Interviewer: The target is a MarR family winged helix-turn-helix transcriptional regulator from Rhizobium. Its site spans strands, loops and flanking helices, and the design is a 71-residue minibinder.

Target sequence: MIEPESIGFLIAETARLQRSEFEKRIAGAGFELTPGEARALLVIGNRSGCRQNEIAEKMGVEPMTMSGYIDKLESLELVARLPDPTDRRARNVVMTPKAEPMLAEIRQLAKMLLSDMVSEMAEGEREALHSALKIVKAALVSMSASRDAE

Starting binder: QNENGEPYYIVLIVDEEGESLRIVLYKSKKELEEGLKKSKKLEPNAHHGIIETNDKKELFEKPEEFADQYR

Computed backbone of the complex, before any changes:
């Protein structure tokens, strides 16, 4: 009872558990994508036009793993690789319109998971959690920006 | 220009909160116009933009400028 989990520990653990549950739901839904590939499409759908290595960083996966996900998505014509205008060796990933229906389905699963995660929270608790996490995120972004400027 | 000498046809989609940016590549202007109409119907609260360009620098610089308006 009196051994509280720290806020930092809870953030890390809940993020891990959320990802695990999302991947299980994707696996159960029968997409022509593995859970990793579906996660990749969701991340690209939140921020496309990024280089492959930047997407890999956002997902926490190795560059070769990410390249495999992009290969699969490209083979299904869900994404395309375009040359980076500032570095010919770099590739930016963009979506195609074919991806939009599948992305919408994956997003729906993500929304349902979020709804389930917070189902026992009162609305005020949800708002407080959201507000608190935005403050923490802003602090972390600021720390990262200061380090990159060095 | 793309490999066929034609412009890139791009729809930009930024969510209502300004937290996501999608760049959707279309093969033609007709497909872009149809896709934009469908996208506005499916995501009416999102911010939609259009890029038709032969310039690779605009292809990625303008999407960031567009998204910055909503951040």
């Amino acid at each position: 009872m009196i051994e509280p989990e720290s806020i930092g520990f809870l953030i890390a653990e809940t993020a891990r558990l959320q990802r695990s549950e999302f991947e299980k739901r994707i696996a159960g839904a029968g997409f022509e994508l593995t859970p990793g590939e579906a996660r990749a499409l969701l991340v690209i759908g939140n921020r496309s036009g990024c280089r492959q290595n930047e997407i890999a960083e956002k997902m926490g996966v190795e560059p070769m793993t990410m390249s495999g996900y992009i290969d699969k998505l490209e083979s299904l014509e869900l994404v395309a690789r375009l040359p980076d205008p500032t570095d010919r060796r770099a590739r930016n990933v963009v979506m195609t319109p074919k991806a939009e229906p599948m992305l919408a389905e994956i997003r729906q699963l993500a929304k349902m998971l979020l709804s389930d995660m917070v189902s026992e929270m009162a609305e005020g608790e949800r708002e407080a959690l959201h507000s608190a996490l935005k403050i923490v995120k802003a602090a972390l972004v600021s720390m990262s920006a200061s380090r990159d400027a060095e | 220009q793309n490999e066929n000498g034609e412009p890139y046809y791009i729809v930009l989609i930024v969510d209502e909160e300004g937290e996501s940016l999608r760049i959707v590549l279309y093969k033609s202007k007709k497909e872009l116009e149809e896709g934009l109409k469908k996208s506005k119907k499916l995501e009416p609260n999102a911010h939609h933009g259009i890029i038709e360009t032969n310039d690779k620098k605009e292809l990625f610089e303008k999407p960031e400028e567009f998204a910055d308006q909503y951040r």

Designer: All structures and binding effects here are computed, not measured. The binder's second strand pairs with the target backbone at N46, S48 and M95, while its second helix covers target L82 and V94.

Interviewer: The first step is E33→Q, in the binder's first helix, with no lasting target contact. How does it fare against the start?

Designer: It is predicted to fare worse. Glutamine makes no contact either, so the interface doesn't explain the loss.

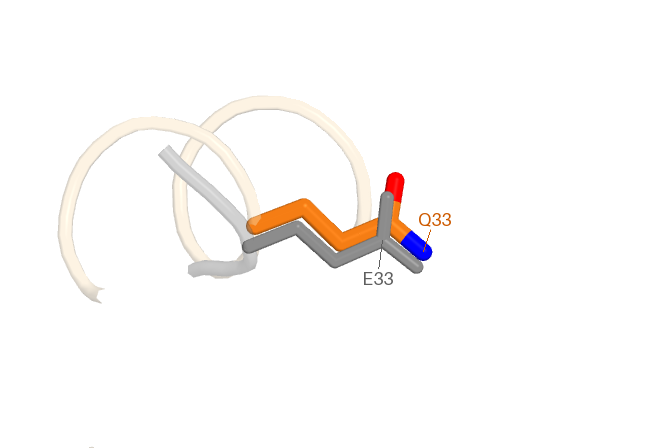
E33→Q, with the old side chain gray and the new orange; target residues, otherwise blue, are too distant to appear. Each close-up shows one of several predicted models, with close polar atoms joined by dashes; the description keeps to bonds found in a majority of the models.

Interviewer: Binder L25, on the pairing strand, rests on target V94 and hydrogen-bonds to target M95's backbone. Is L25→P worth ordering?

Designer: Predicted binding drops sharply, and no reliable pose emerges. Proline lacks a backbone NH, which probably disrupts strand pairing.

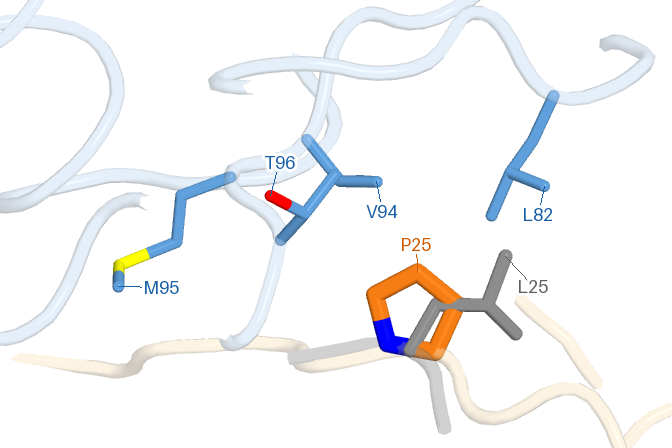
L25→P beside target L82, V94, M95 and T96.

Interviewer: L25→F/L59→F/E64→Y changes that leucine and two helix residues: binder L59, against target L82, and binder E64, salt-bridged to target R47. What happens to affinity?

Designer: Predicted affinity falls steeply, leaving the placement uncertain. Crowding by the rings or loss of the bridge could be responsible.

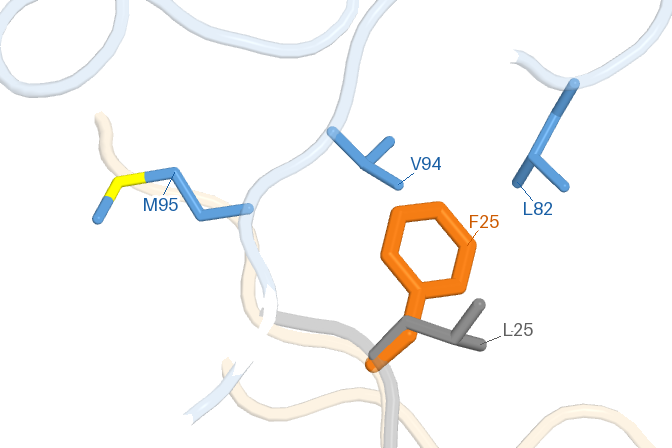
L25→F overlaid on the earlier pose, near target L82, V94 and M95.

Interviewer: L25→P/K56→P/Y70→F combines the strand proline with second-helix mutations. Binder K56 grazes target P83 and P85; binder Y70 has no steady partner. A better or worse binder?

Designer: A worse one, as modelled. Binder P25 still touches target V94, but binder positions 23 and 25 lose their backbone bonds to target M95, and binder F60 leaves target P85. New contacts, from binder K57 and P63 to target T86 and R47 respectively, apparently don't compensate.

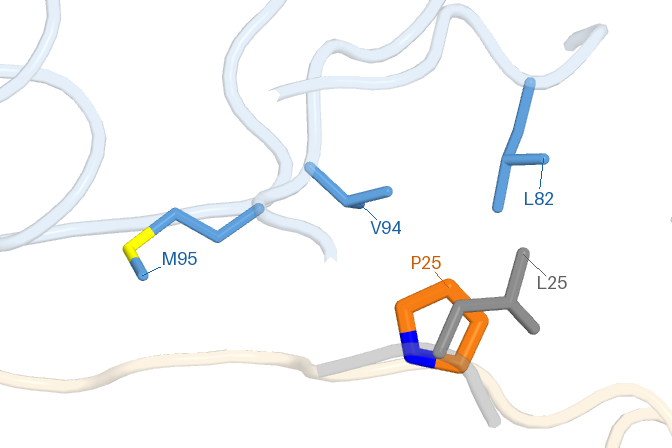
L25→P with target L82, V94 and M95.

Interviewer: How does L25→W fare, replacing the leucine over target V94?

Designer: Far worse in the prediction, with no dependable pose. Tryptophan keeps the backbone NH, so bulk is the likelier problem.

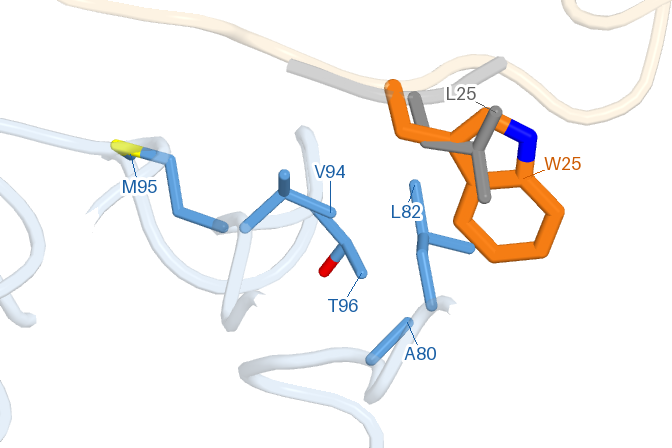
L25→W among target A80, L82, V94, M95 and T96.

Interviewer: Does L59→P, at the helix's contact with target L82, bind better or worse?

Designer: Much worse; expected binding drops, and the docking is unresolved. Proline probably distorts the helix while removing a hydrophobic contact.

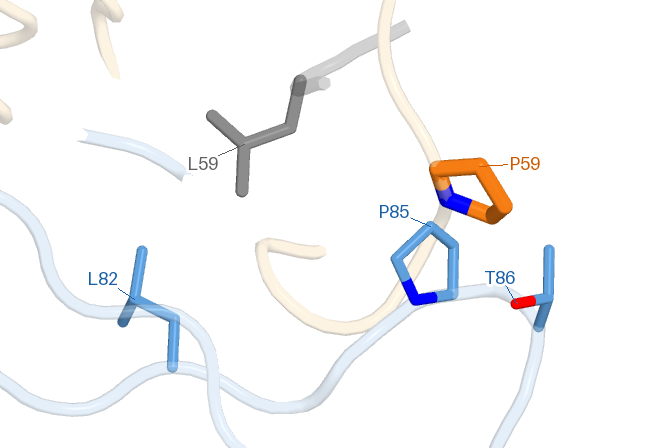
L59→P overlaid on the earlier pose, near target L82, P85 and T86.

Interviewer: Take E19→L/S20→N/R22→H. In the binder's loop, E19 brushes target N46 and S20 rests against it. Binder R22, on the strand, touches target G45 and M95 and salt-bridges target E100. How does affinity change?

Designer: Computed affinity falls a long way, without a convincing pose. Losing the bridge may matter, but the loop mutations could contribute too.

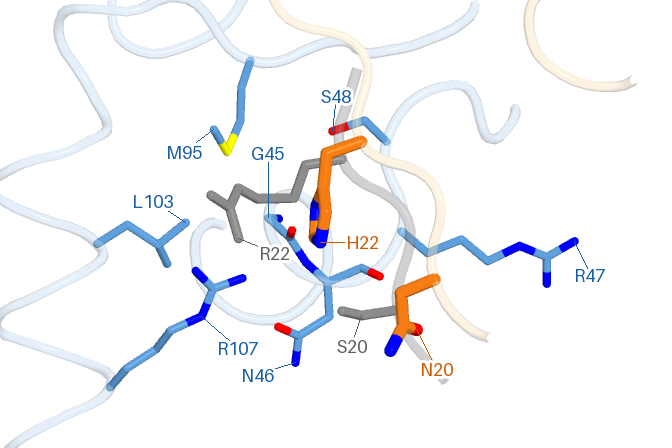
R22→H and S20→N near target G45, N46, M95 and R107.

Interviewer: R22→M alone removes the charge that pairs with target E100 but also sits near positive target R107. Does that make a better binder?

Designer: A worse one, by prediction, and its placement is unclear. The attraction to target E100 seems to outweigh any repulsion.

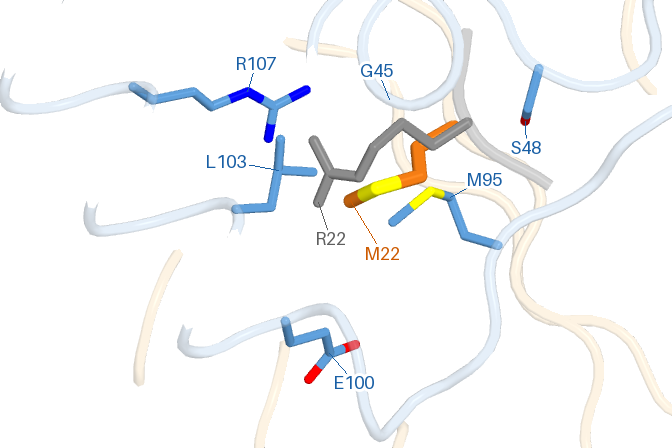
R22→M with target G45, M95, E100 and R107.

Interviewer: The binder's terminal R71 lies near another positive charge, target R47. How does R71→Q fare?

Designer: About equally in the model, so the start remains the running best. Glutamine has no steady contact; perhaps repulsion at a mobile chain end costs little.

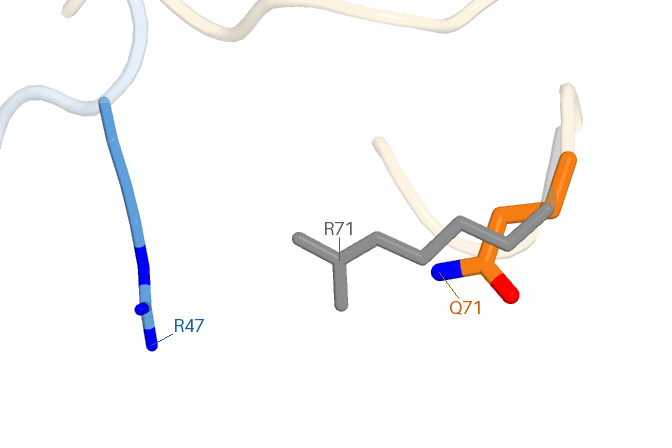
R71→Q beside target R47.

Interviewer: R22→V/V24→L/F60→K alters the bridging arginine, binder V24 against target T96 and P97, and binder F60, nestled among target G49, L82, P85, N92 and V94. Should I order it?

Designer: Predicted binding drops heavily, with no trustworthy pose. Lysine probably suits that largely nonpolar patch poorly, though its effect isn't isolated.

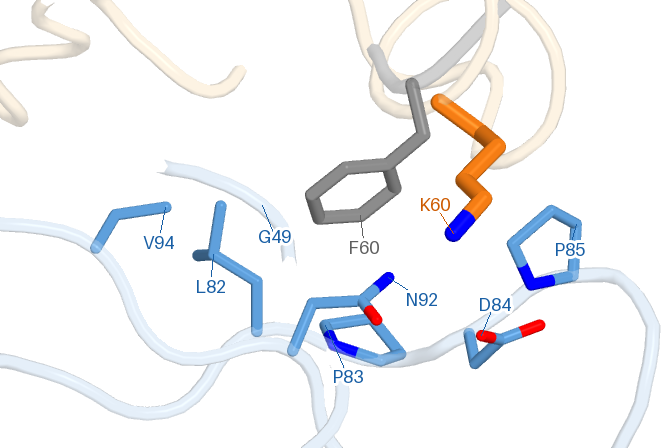
F60→K among target G49, L82, P85, N92 and V94.

Interviewer: K56→E reverses the charge of the helix residue skimming target P83 and P85. Describe the change in affinity.

Designer: Predicted affinity rises greatly, and this becomes the running best. Glutamate skims the same prolines, so direct contacts don't explain it. A negative charge may sit more comfortably near target R88.

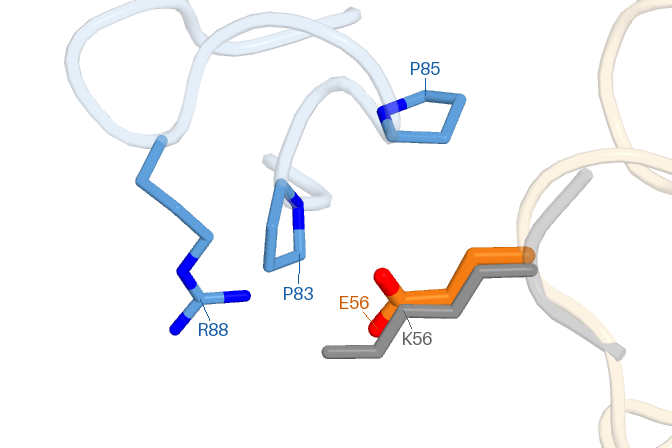
K56→E near target P83, P85 and R88.

Interviewer: On that background, S39→R replaces a first-helix serine without a stable target contact. A better or worse binder?

Designer: A far worse one, as computed. Binder R39 bridges to target E100, while binder R22 loses that bridge and binder S20 and L21 lose their hold on target N46. The new arginine seems to compete for the same partner, loosening the start of the strand.

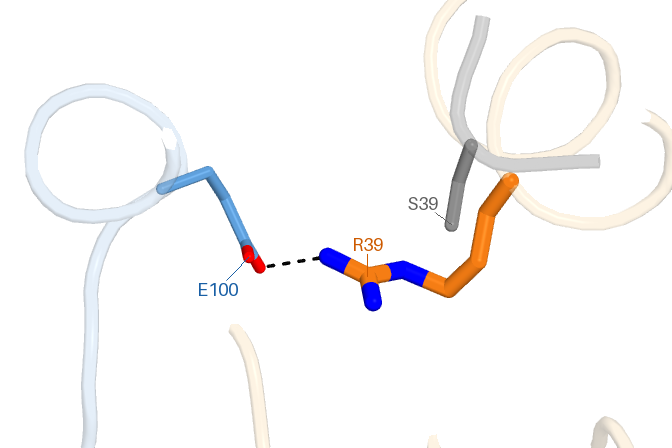
S39→R with target E100.

Interviewer: E6→G/E17→Y/K37→E changes two loop positions and one in the first helix, none steadily touching the target. How does it fare?

Designer: It is predicted to fare better and becomes the running best, retaining K56→E. The new residues also stay off the target, so contacts offer no explanation, and no single mutation earns the credit.

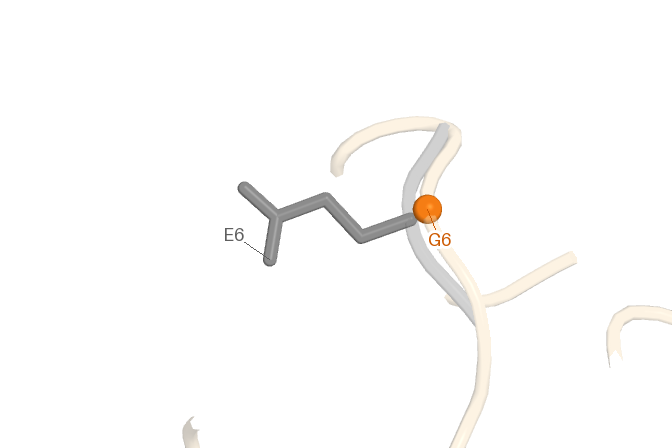
E6→G, with no target residue close enough to show.

Interviewer: L36→F/S39→R/L42→T changes first-helix residues that lack steady target partners. Does it bind better or worse than the running best?

Designer: Far worse; modelled binding drops. Binder R39 bridges to target E100, and binder K27 to target E77. However, binder S20 and L21 release target N46, and the leucine also leaves target R47. The resemblance to S39→R alone suggests the arginine contributes.

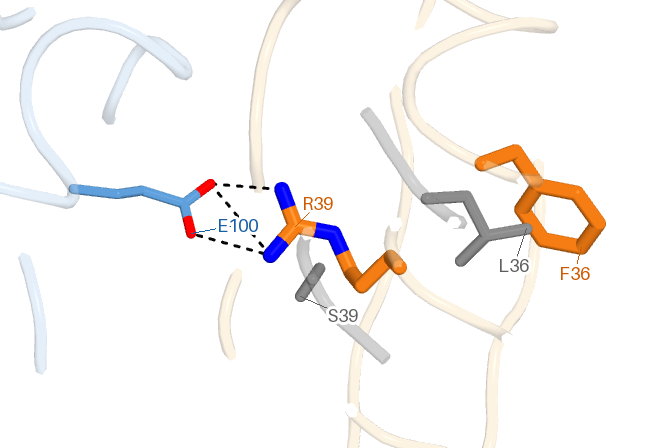
S39→R and L36→F with target E100.

Interviewer: What happens to affinity with K38→I/S39→R/Q69→K, at helix positions that make no regular target contact?

Designer: Predicted affinity falls sharply. Binder R39 again pairs with target E100, and the same contacts with target N46 and R47 disappear. That bridge may pull the binder out of alignment.

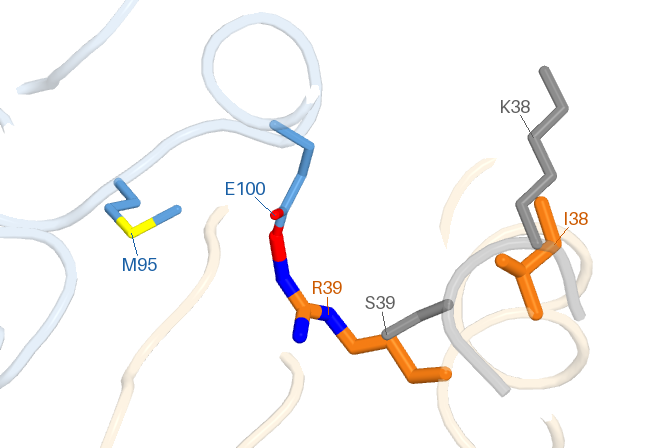
S39→R and K38→I near target M95 and E100.

Interviewer: E19→D/S20→G/L25→I alters the loop beside target N46 and the strand leucine, now touching target L82 as well as V94. Is the binder better or worse?

Designer: Much worse, by prediction. Binder I25 keeps those contacts and its backbone bond, adding target T96. But binder D19 loses touch with target N46, binder G20 only brushes it, and binder L21 leaves target R47. A looser loop is plausible, though isoleucine's branching could also hurt.

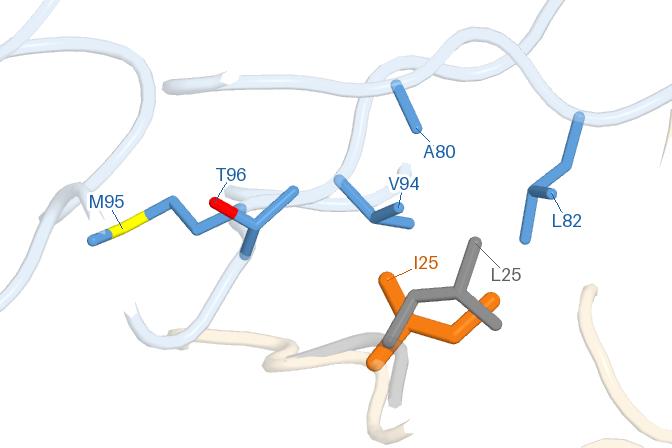
L25→I among target L82, V94, M95 and T96.

Interviewer: How does I23→T/E43→N/L59→A fare? Binder I23 lies against target S48 and V94 and hydrogen-bonds to target S48 and M95. Binder E43, in a loop, sits near like-charged target E100, and binder L59 meets target L82.

Designer: Far worse in the model, with no settled pose. Shrinking two hydrophobic side chains probably costs more than easing the repulsion returns.

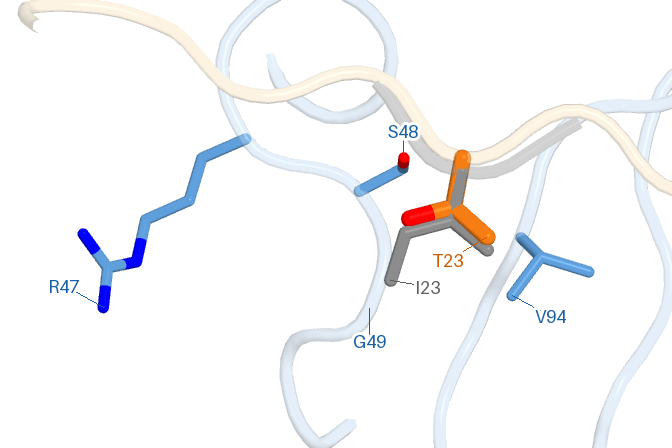
I23→T beside target R47, S48, G49 and V94.

Interviewer: L21→S/I23→F/L59→M revisits those hydrophobic positions and adds binder L21, which touches target R47 and pairs with the backbone of target N46 and S48. Is it one to order?

Designer: Expected binding drops greatly. Binder S21 trades packing against target R47 for a backbone bond, and binder M59 still meets target L82. Binder F23 reaches target G49 but loses the hydrogen bonds to target S48 and M95. The ring may pry the strand away, though that isn't tested alone.

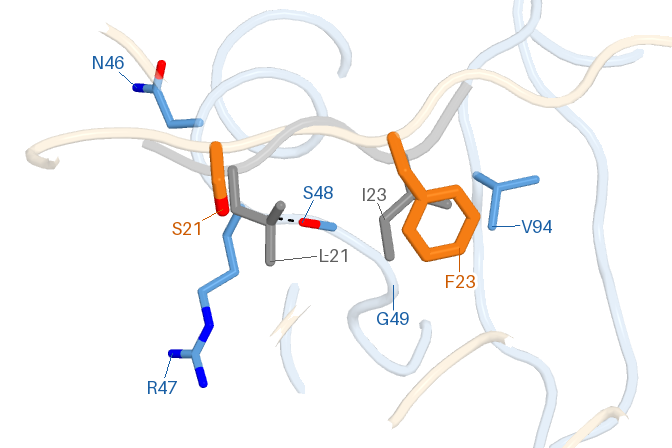
I23→F and L21→S near target N46, R47, S48, G49 and V94.

Interviewer: Which design is best overall?

Designer: The one carrying E6→G/E17→Y/K37→E/K56→E. It is predicted to bind far better than the start, with a confidently modelled interface.

Final binder: QNENGGPYYIVLIVDEYGESLRIVLYKSKKELEEGLEKSKKLEPNAHHGIIETNDEKELFEKPEEFADQYR

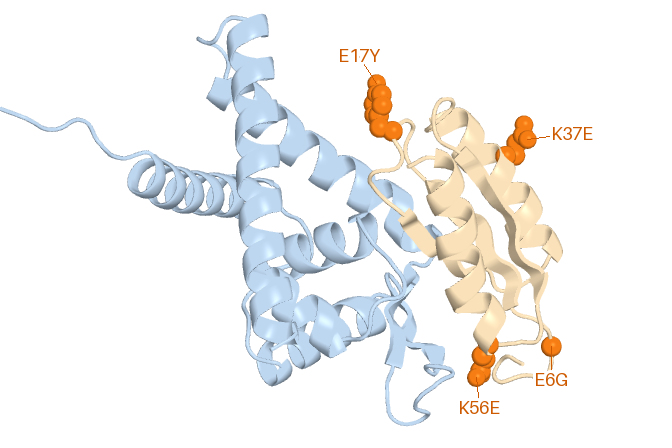
The final complex, with the target pale blue, the binder pale orange and the mutated side chains as orange spheres.

Interviewer: What does this target want from a binder?

Designer: The predictions favor a strand whose backbone pairs with target N46, S48 and M95, carrying medium-sized aliphatic side chains: binder L21, I23 and L25. Binder S20 supports its start, and binder R22 supplies a positive partner for target E100. On the second helix, they favor hydrophobic L59 and aromatic F60 over the patch around target L82, and glutamate over lysine at binder position 56. Binder E64 retains its bridge to target R47. Several of these positions change only in combinations, so their individual preferences are less certain.

They disfavor proline at binder positions 25 and 59, large rings at 25 and possibly 23, and arginine at 39, whose new salt bridge repeatedly comes with lost contacts at the start of the strand.